# Mutating an antibody Fv against tRNA 5-methylaminomethyl-2-thiouridine synthase

The target is tRNA 5-methylaminomethyl-2-thiouridine synthase from Bradyrhizobium.

Target sequence: MHIYQFHIAGLRPFHDREGMELPDAETAWAEALRLVRDIEGSLQPGESWSLDVVEDGTTIFRISLATEDLRIRRGSGPATTMTRSKTL

Starting Fv, numbered sequentially along each chain: VH: EVQLVQSGAEVKKPGSSVKVSCKASGGSFGLYAISWVRQAPGQGLEWMGVIKPYLGIINYAQKFQGRVTITADESTSTAYMELSSLRSEDTAVYYCARFSLYSRHFESWGQGTLVTVSS VL: NFMLTQPHSVSESPGKTVTISCTRSSGSIGSNYVQWYQQRPGSAPTTVIYENSKRPSGVPDRFSGSIDSSSNSASLTISGLKTEDEADYYCQSGDSSIPSAVFGGGTKLTVL

Structure prediction before any mutation:
């Protein structure tokens, strides 16, 4: 039995103070996948986050999700097109 | 091992409110659902509602909608259930219970809090 | 919105087998996993069956669970009854990933 912490980084971070006791890393991986399934339903276009599984201070697994909103993806600034439309 | 420790027994008058606390330890508080379940004397288990603190999801049983408020404080690893407009039929033991995603059942239960509503 | 109906009480002798039923009023019993909880007087419930038929660690294999779609019910079967099995038993169902729960009315098991 080991203590595993599940930290989330991104726009809605979660710092797992206590962790949970699980028998092994395989069980911790299965739990991480279940947590990801709970969380991914709230993901918005352009958001990214990761879930870290930490055993004894060492990150042993990471699950990363990245999304892009390609409607707003431009290589150049919006200065020439955006400045004529709105004050922001 | 996740442990759930509840606040002590309360005696309340009809029309008042009660707020029961449930402090969790030994488990990743906030990532998992905490439900509230009550049991009137000699009666069965009755689910009242649930909170998933990290996701901000709260759901109440229809019978308690409008009278129950479930909250959580992640900094203290504590969930709360407040029941308002108390009646004598609200006399019960109130349990908090944590649902395990791994084994998909109410794996951990608090010790129960007796709330007695009498005039 | 559904109800789970259990017999109010069952009794059987030590060493025998008892089955406690849990019938779902609407929708299929197979739509959601069924759990079974044991509760002794003055104590919080403890799980004896989850996900229809699985046992938590420490629960003896004489406890078993099953689903019957034709009667739209779940069953808890306890073989080799012991006096320590005397308790109230509750079935529970509902979507465990979107937290909601329905409990059956409970069954008092007497071991005589």
């Amino acid at each position: 039995m080991h203590i595993y912490q599940f930290h989330i980084a991104g726009l809605r971070p979660f710092h797992d103070r206590e962790g949970m006791e699980l028998p092994d890393a395989e069980t911790a991986w299965a739990e991480a996948l279940r947590l990801v399934r709970d969380i991914e339903g709230s993901l918005q276009p352009g958001e990214s986050w990761s879930l870290d599984v930490v055993e004894d201070g060492t990150t042993i697994f990471r699950i990363s999700l990245a999304t892009e909103d390609l409607r707003i993806r431009r290589g150049s600034g919006p200065a020439t097109t955006m400045t004529r439309s709105k004050t922001l | 091992e996740v442990q759930l420790v509840q606040s002590g027994a309360e005696v309340k008058k009809p029309g008042s409110s009660v707020k029961v606390s449930c402090k969790a330890s030994g488990g990743s508080f906030g990532l998992y659902a905490i439900s509230w379940v009550r049991q009137a004397p000699g009666q069965g288990l009755e689910w009242m509602g649930v909170i998933k603190p990290y996701l901000g999801i709260i759901n109440y049983a229809q019978k308690f909608q409008g009278r129950v408020t479930i909250t959580a404080d992640e900094s203290t690893s504590t969930a709360y259930m407040e029941l308002s407009s108390l009646r004598s039929e609200d006399t019960a033991v109130y349990y908090c219970a944590r649902f395990s995603l791994y084994s998909r059942h109410f794996e951990s239960w608090g010790q129960g809090t007796l709330v007695t509503v009498s005039s | 919105n559904f109800m789970l109906t259990q017999p109010h009480s069952v009794s059987e002798s030590p060493g025998k087998t008892v089955t406690i039923s849990c019938t779902r009023s609407s929708g299929s019993i197979g739509s959601n996993y069924v759990q079974w909880y044991q509760q002794r007087p003055g104590s919080a419930p403890t799980t004896v069956i989850y996900e229809n038929s699985k046992r938590p660690s420490g629960v003896p294999d004489r406890f078993s669970g099953s689903i019957d779609s034709s009667s739209n019910s779940a069953s808890l079967t306890i073989s080799g009854l012991k006096t320590e099995d005397e308790a109230d038993y509750y079935c529970q169902s509902g979507d465990s990933s979107i937290p909601s729960a329905v409990f059956g009315g409970g069954t008092k098991l007497t071991v005589l």

All structures and outcomes here are computed predictions, and real binding may differ.

## Heavy-chain H105K

H105, in CDR-H3, has no stable contact with the target. Lysine gives a predicted gain, and this variant becomes the parent. K105 makes no lasting contact either, but the pose shifts: heavy-chain R98 forms a salt bridge with target E31, near the like charge of target R34, and heavy-chain S100 hydrogen-bonds to target D38. The benefit therefore seems indirect.

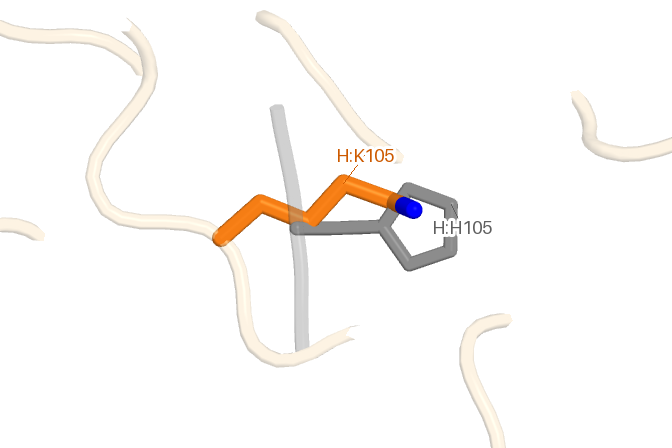
Heavy-chain H105K, with the old side chain gray and the new one orange; target residues, blue in close-ups, are too distant to appear. The close-ups each come from a single predicted structure, whose polar contacts are dashed; the description keeps to bonds found in a majority of the models.

## Heavy-chain F29G/I57P

F29 in CDR-H1 grazes target F14 and E18, while I57 in CDR-H2 grazes target S42. The pair brings a large predicted loss. The Fv binds in a different pose, with a backbone hydrogen bond between G29 and target R17 and no stable contact for P57. Glycine loosens a backbone and proline restricts it, so either could reshape its loop.

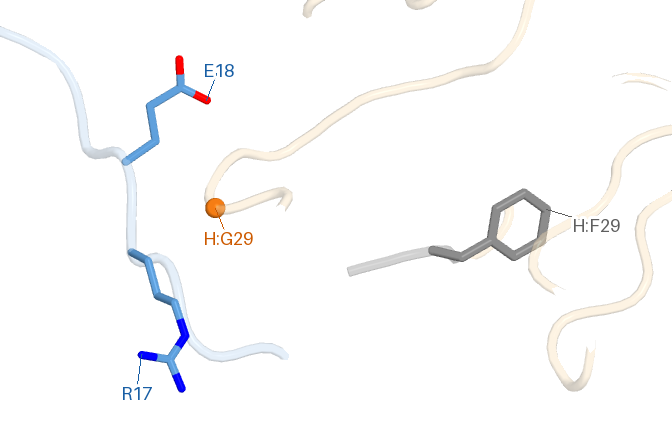
Heavy-chain F29G with target R17 and E18, the parent overlaid on the new pose.

## Heavy-chain L101R/Y102H

Both CDR-H3 residues hydrogen-bond through their backbones to target D38, and Y102 also rests against target R37. The result is a predicted loss. R101 lies against D38 without forming a salt bridge, H102 hardly reaches R37, and heavy-chain S100 loses its bond to D38. The fit against the target helix probably suffers, though either mutation could be responsible.

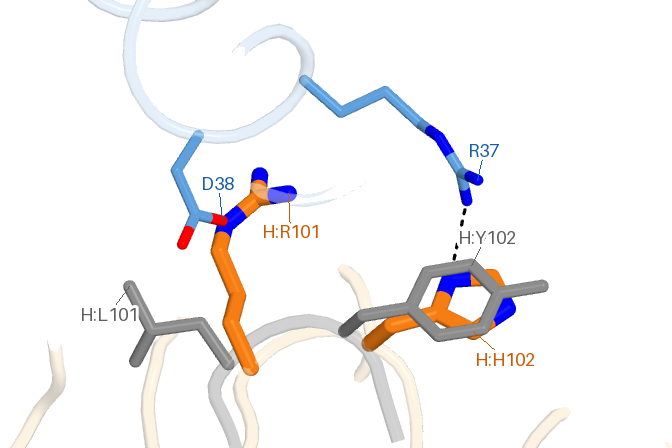
Heavy-chain L101R/Y102H with target R37 and D38.

## Heavy-chain S28A/Y54A

S28 in CDR-H1 hydrogen-bonds to target D16. Y54 in CDR-H2 nestles among target I8, R12, F14 and I39 and hydrogen-bonds to the R12 backbone. A large predicted loss follows. A28 reaches D16 through its backbone and touches target M20, but A54 only brushes R12, and heavy-chain Y32 loses target M20 and E31. Removing the ring from a mostly hydrophobic patch is a plausible cause, although this variant cannot separate the two mutations.

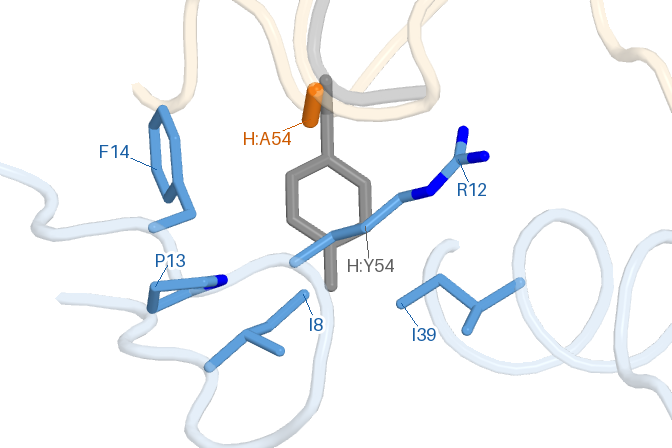
Heavy-chain Y54A with target I8, R12, P13, F14 and I39.

## Heavy-chain F29S

F29, in light contact with target F14 and E18, now changes alone. Serine produces a predicted loss. It still grazes F14, but the pose shifts. Heavy-chain Y102 picks up target F6, F14 and D16, while CDR-H1 gives up contacts with target D16, M20 and L35. The phenylalanine may help hold that loop in shape.

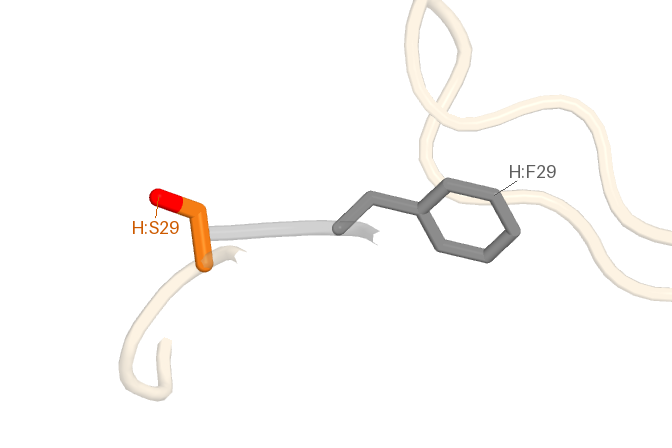
Heavy-chain F29S, with no target residue near enough to show.

## Heavy-chain R98Y

R98 in CDR-H3 pairs with target E31 while lying near target R34. Tyrosine leads to a predicted loss. Y98 finds no stable partner, and heavy-chain E74 loses its backbone hydrogen bond to target R17. The salt bridge is apparently worth more than relief from the neighboring positive charge.

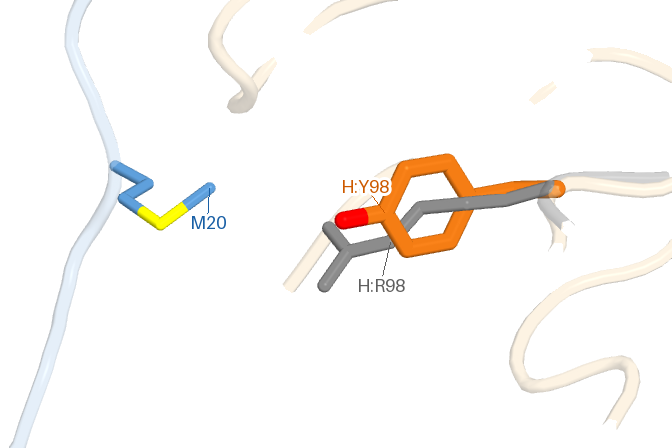
Heavy-chain R98Y with target M20.

## Heavy-chain F29L

Leucine replaces the ring that skims target F14 and E18, keeping the position hydrophobic. The predicted loss is large. L29 has no lasting contact, and the Fv takes a different pose. Since leucine, serine and the glycine-containing variant all move the Fv, the loop may depend on phenylalanine's particular shape.

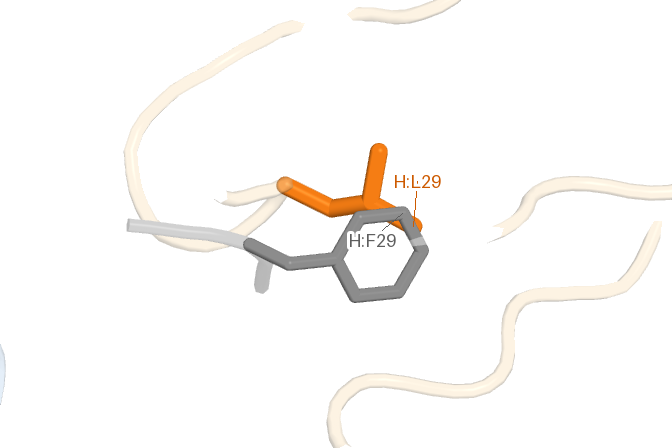
Heavy-chain F29L, the parent overlaid on the new pose, with no target residue in range.

## Heavy-chain S100F

S100 in CDR-H3 hydrogen-bonds to target D38. Phenylalanine yields a predicted gain and joins H105K in the parent. The ring lies against target R34, heavy-chain L101 against target D38, and heavy-chain S28 against target M20. Heavy-chain E1 adds a backbone hydrogen bond with target E21, while heavy-chain Y32 lets go of target E31 and L35. An aromatic face suits arginine's long, flat-ended side chain, and the new contacts probably outweigh those lost.

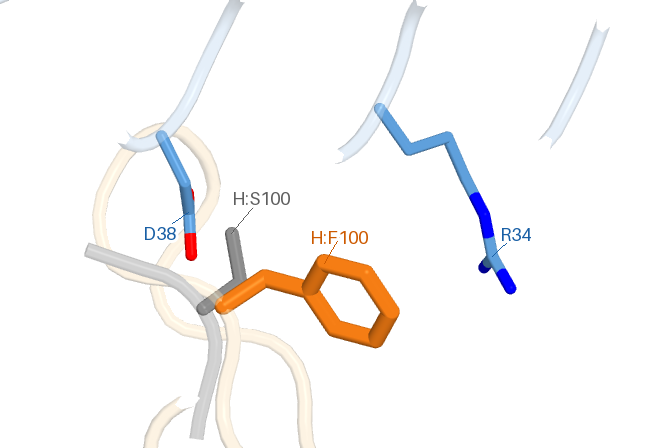
Heavy-chain S100F with target R34 and D38.

## Heavy-chain E107D

E107 in CDR-H3 forms a salt bridge with target R34. Shortening it by one methylene causes a predicted loss. D107 has no stable contact, heavy-chain Y102 no longer packs against target D38, and CDR-H1 contacts rearrange. Aspartate keeps the charge but seems to lack the reach.

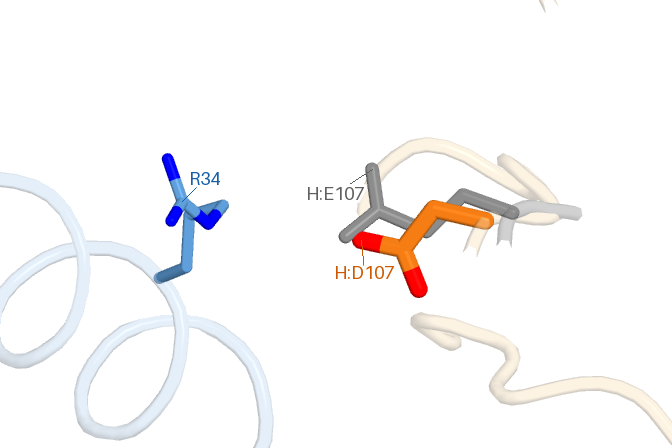
Heavy-chain E107D with target R34.

## Heavy-chain Y54G

Y54 sits among target I8, R12, F14 and I39, hydrogen-bonded to R12. Removing its side chain gives a large predicted loss. G54 scarcely meets R12, and new contacts from heavy-chain L31 to target F6 and I8, and from light-chain E51 to target R37, do not compensate. This single mutation isolates the tyrosine, which likely anchors the Fv on the hydrophobic patch.

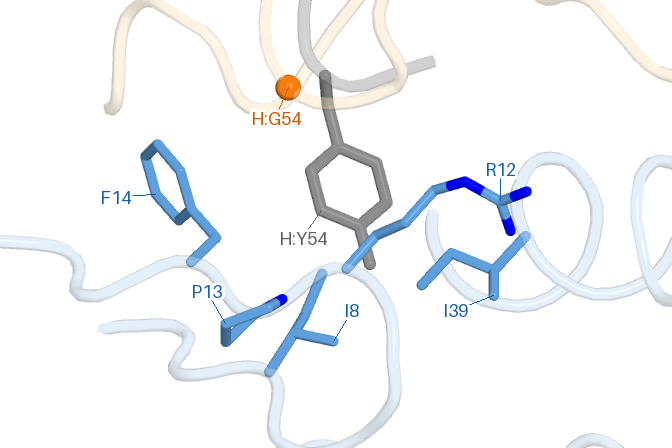
Heavy-chain Y54G with target I8, R12, P13, F14 and I39.

## Light-chain S96N/I98P

Neither of these CDR-L3 residues has a stable target contact. The prediction is essentially unchanged, and the parent stays. N96 and P98 likewise remain off the target, which may explain the tolerance. Elsewhere, light-chain E51 gains a salt bridge with target R37, and heavy-chain L55 loses its packing with target I39.

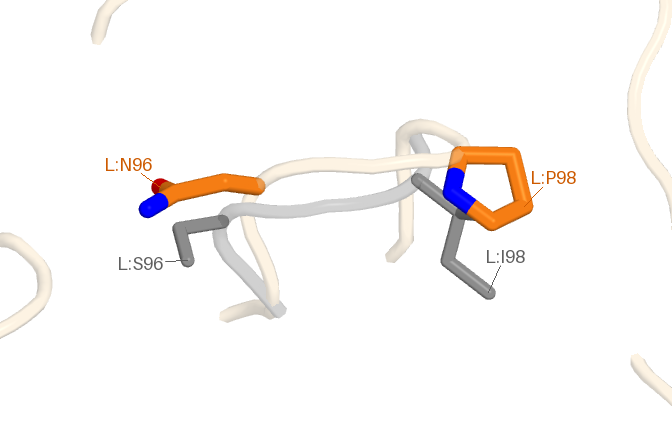
Light-chain S96N/I98P, with no target residue close enough to draw.

## Heavy-chain F100W

F100 rests against target R34. Tryptophan is neutral in the prediction, so phenylalanine is retained. The larger ring spreads across target E31, R34, L35 and D38, but heavy-chain S28 and Y32 lose their packing with target M20, as does heavy-chain Y102 with D38. Extra contact here appears to be paid for elsewhere.

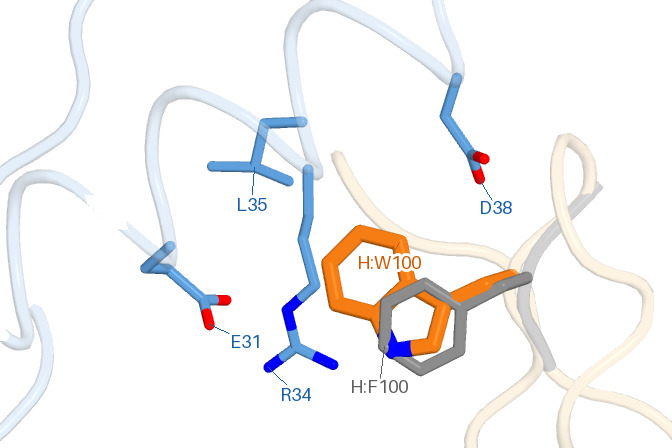
Heavy-chain F100W with target E31, R34, L35 and D38.

## Heavy-chain G26N

G26 in CDR-H1 lightly touches target G19, M20 and E21. Asparagine brings no clear predicted change and is not kept. N26 skims the same residues, while a backbone hydrogen bond between heavy-chain G27 and target G19 replaces that between heavy-chain E1 and target E21. The exchange looks roughly even.

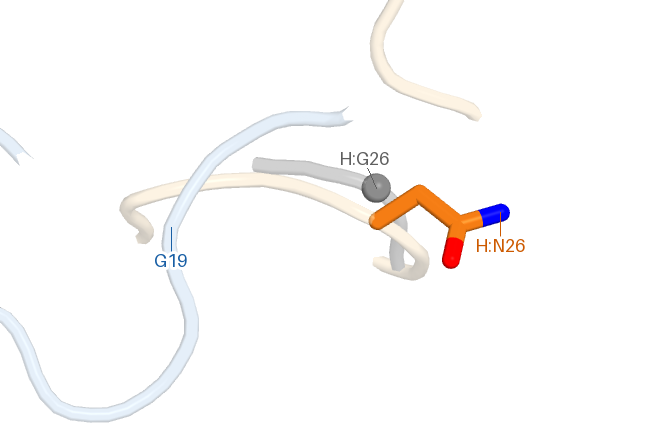
Heavy-chain G26N with target G19.

## Heavy-chain Y32L/F99Y

Y32 in CDR-H1 lies against target M20, and F99 in CDR-H3 just reaches target D38. Together the mutations give a predicted gain, and both enter the parent. L32 only grazes M20, and Y99 remains marginal at D38. These contacts do not explain the improvement, and neither mutation can be credited alone.

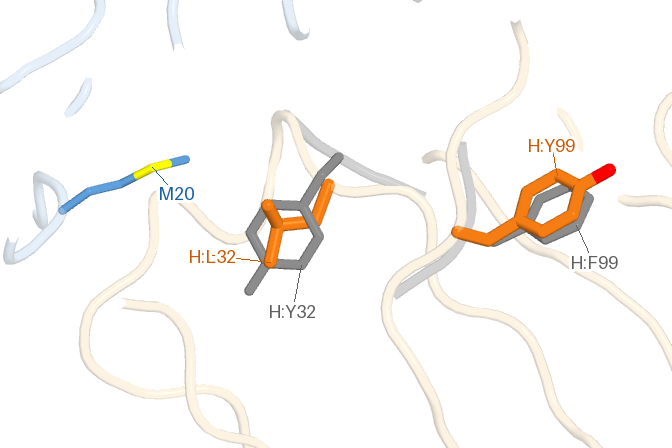
Heavy-chain Y32L/F99Y with target M20.

## Heavy-chain S28T

S28 hydrogen-bonds to target D16 and touches target M20. With threonine the prediction holds level, and serine stays. T28 keeps the hydrogen bond and packs against target F14 and D16 instead of M20, while heavy-chain L31 gains target I8. The shared hydroxyl probably makes the two residues interchangeable.

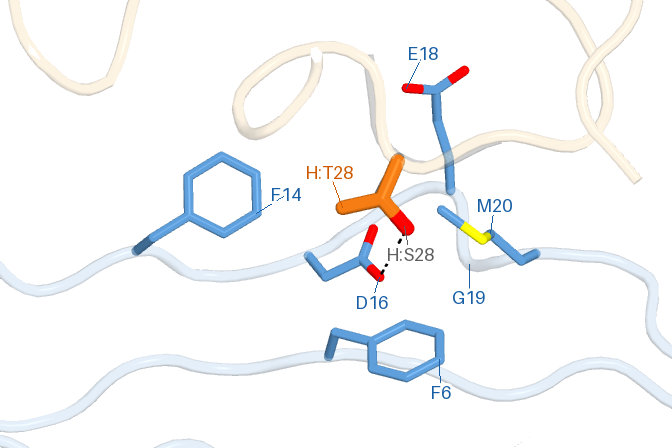
Heavy-chain S28T with nearby target residues, including F14, D16 and M20.

## Heavy-chain Y32L/F99Y/S100F/H105K

The best design combines these four mutations, for a large predicted gain over the starting Fv and a confidently modelled interface.

Final sequence: VH: EVQLVQSGAEVKKPGSSVKVSCKASGGSFGLLAISWVRQAPGQGLEWMGVIKPYLGIINYAQKFQGRVTITADESTSTAYMELSSLRSEDTAVYYCARYFLYSRKFESWGQGTLVTVSS VL: NFMLTQPHSVSESPGKTVTISCTRSSGSIGSNYVQWYQQRPGSAPTTVIYENSKRPSGVPDRFSGSIDSSSNSASLTISGLKTEDEADYYCQSGDSSIPSAVFGGGTKLTVL

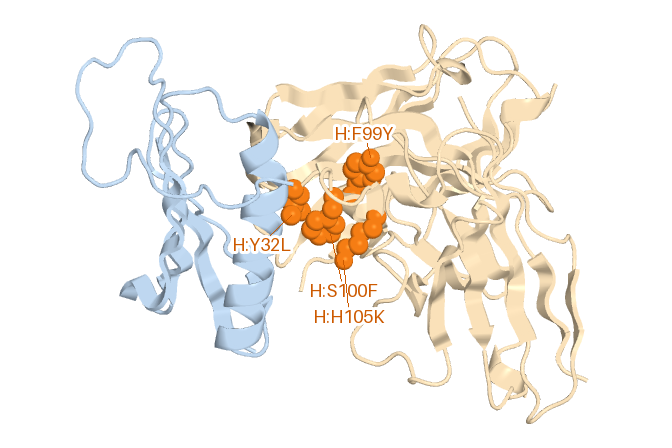
The final complex, with the target pale blue, the Fv pale orange and the mutated side chains as orange spheres.

## What the target wants from a binder

The predictions favor an interface carried by the heavy chain. Against the target's hydrophobic patch they favor tyrosine at heavy-chain position 54, supported by heavy-chain L31 on target F14 and L35 and heavy-chain L55 on target I39. Nearby, a small hydroxyl side chain at heavy-chain 28 suits target D16, and phenylalanine at heavy-chain 29 seems to maintain the pose despite little direct contact.

Along the target's charged helix, they favor long, complementary side chains: heavy-chain R98 for target E31, heavy-chain E107 for target R34 and heavy-chain K52 for target D38. An aromatic ring at heavy-chain 100, either phenylalanine or tryptophan, covers this helix alongside heavy-chain L101 and Y102. Heavy-chain K105, although it ends up near target R34, is also favored, as is the heavy-chain L32/Y99 pair, both for reasons that direct contacts leave unclear.

The heavy-chain changes to avoid, on these predictions, are removing the Y54 ring, replacing F29, dropping the R98 charge, shortening E107 and introducing L101R/Y102H together.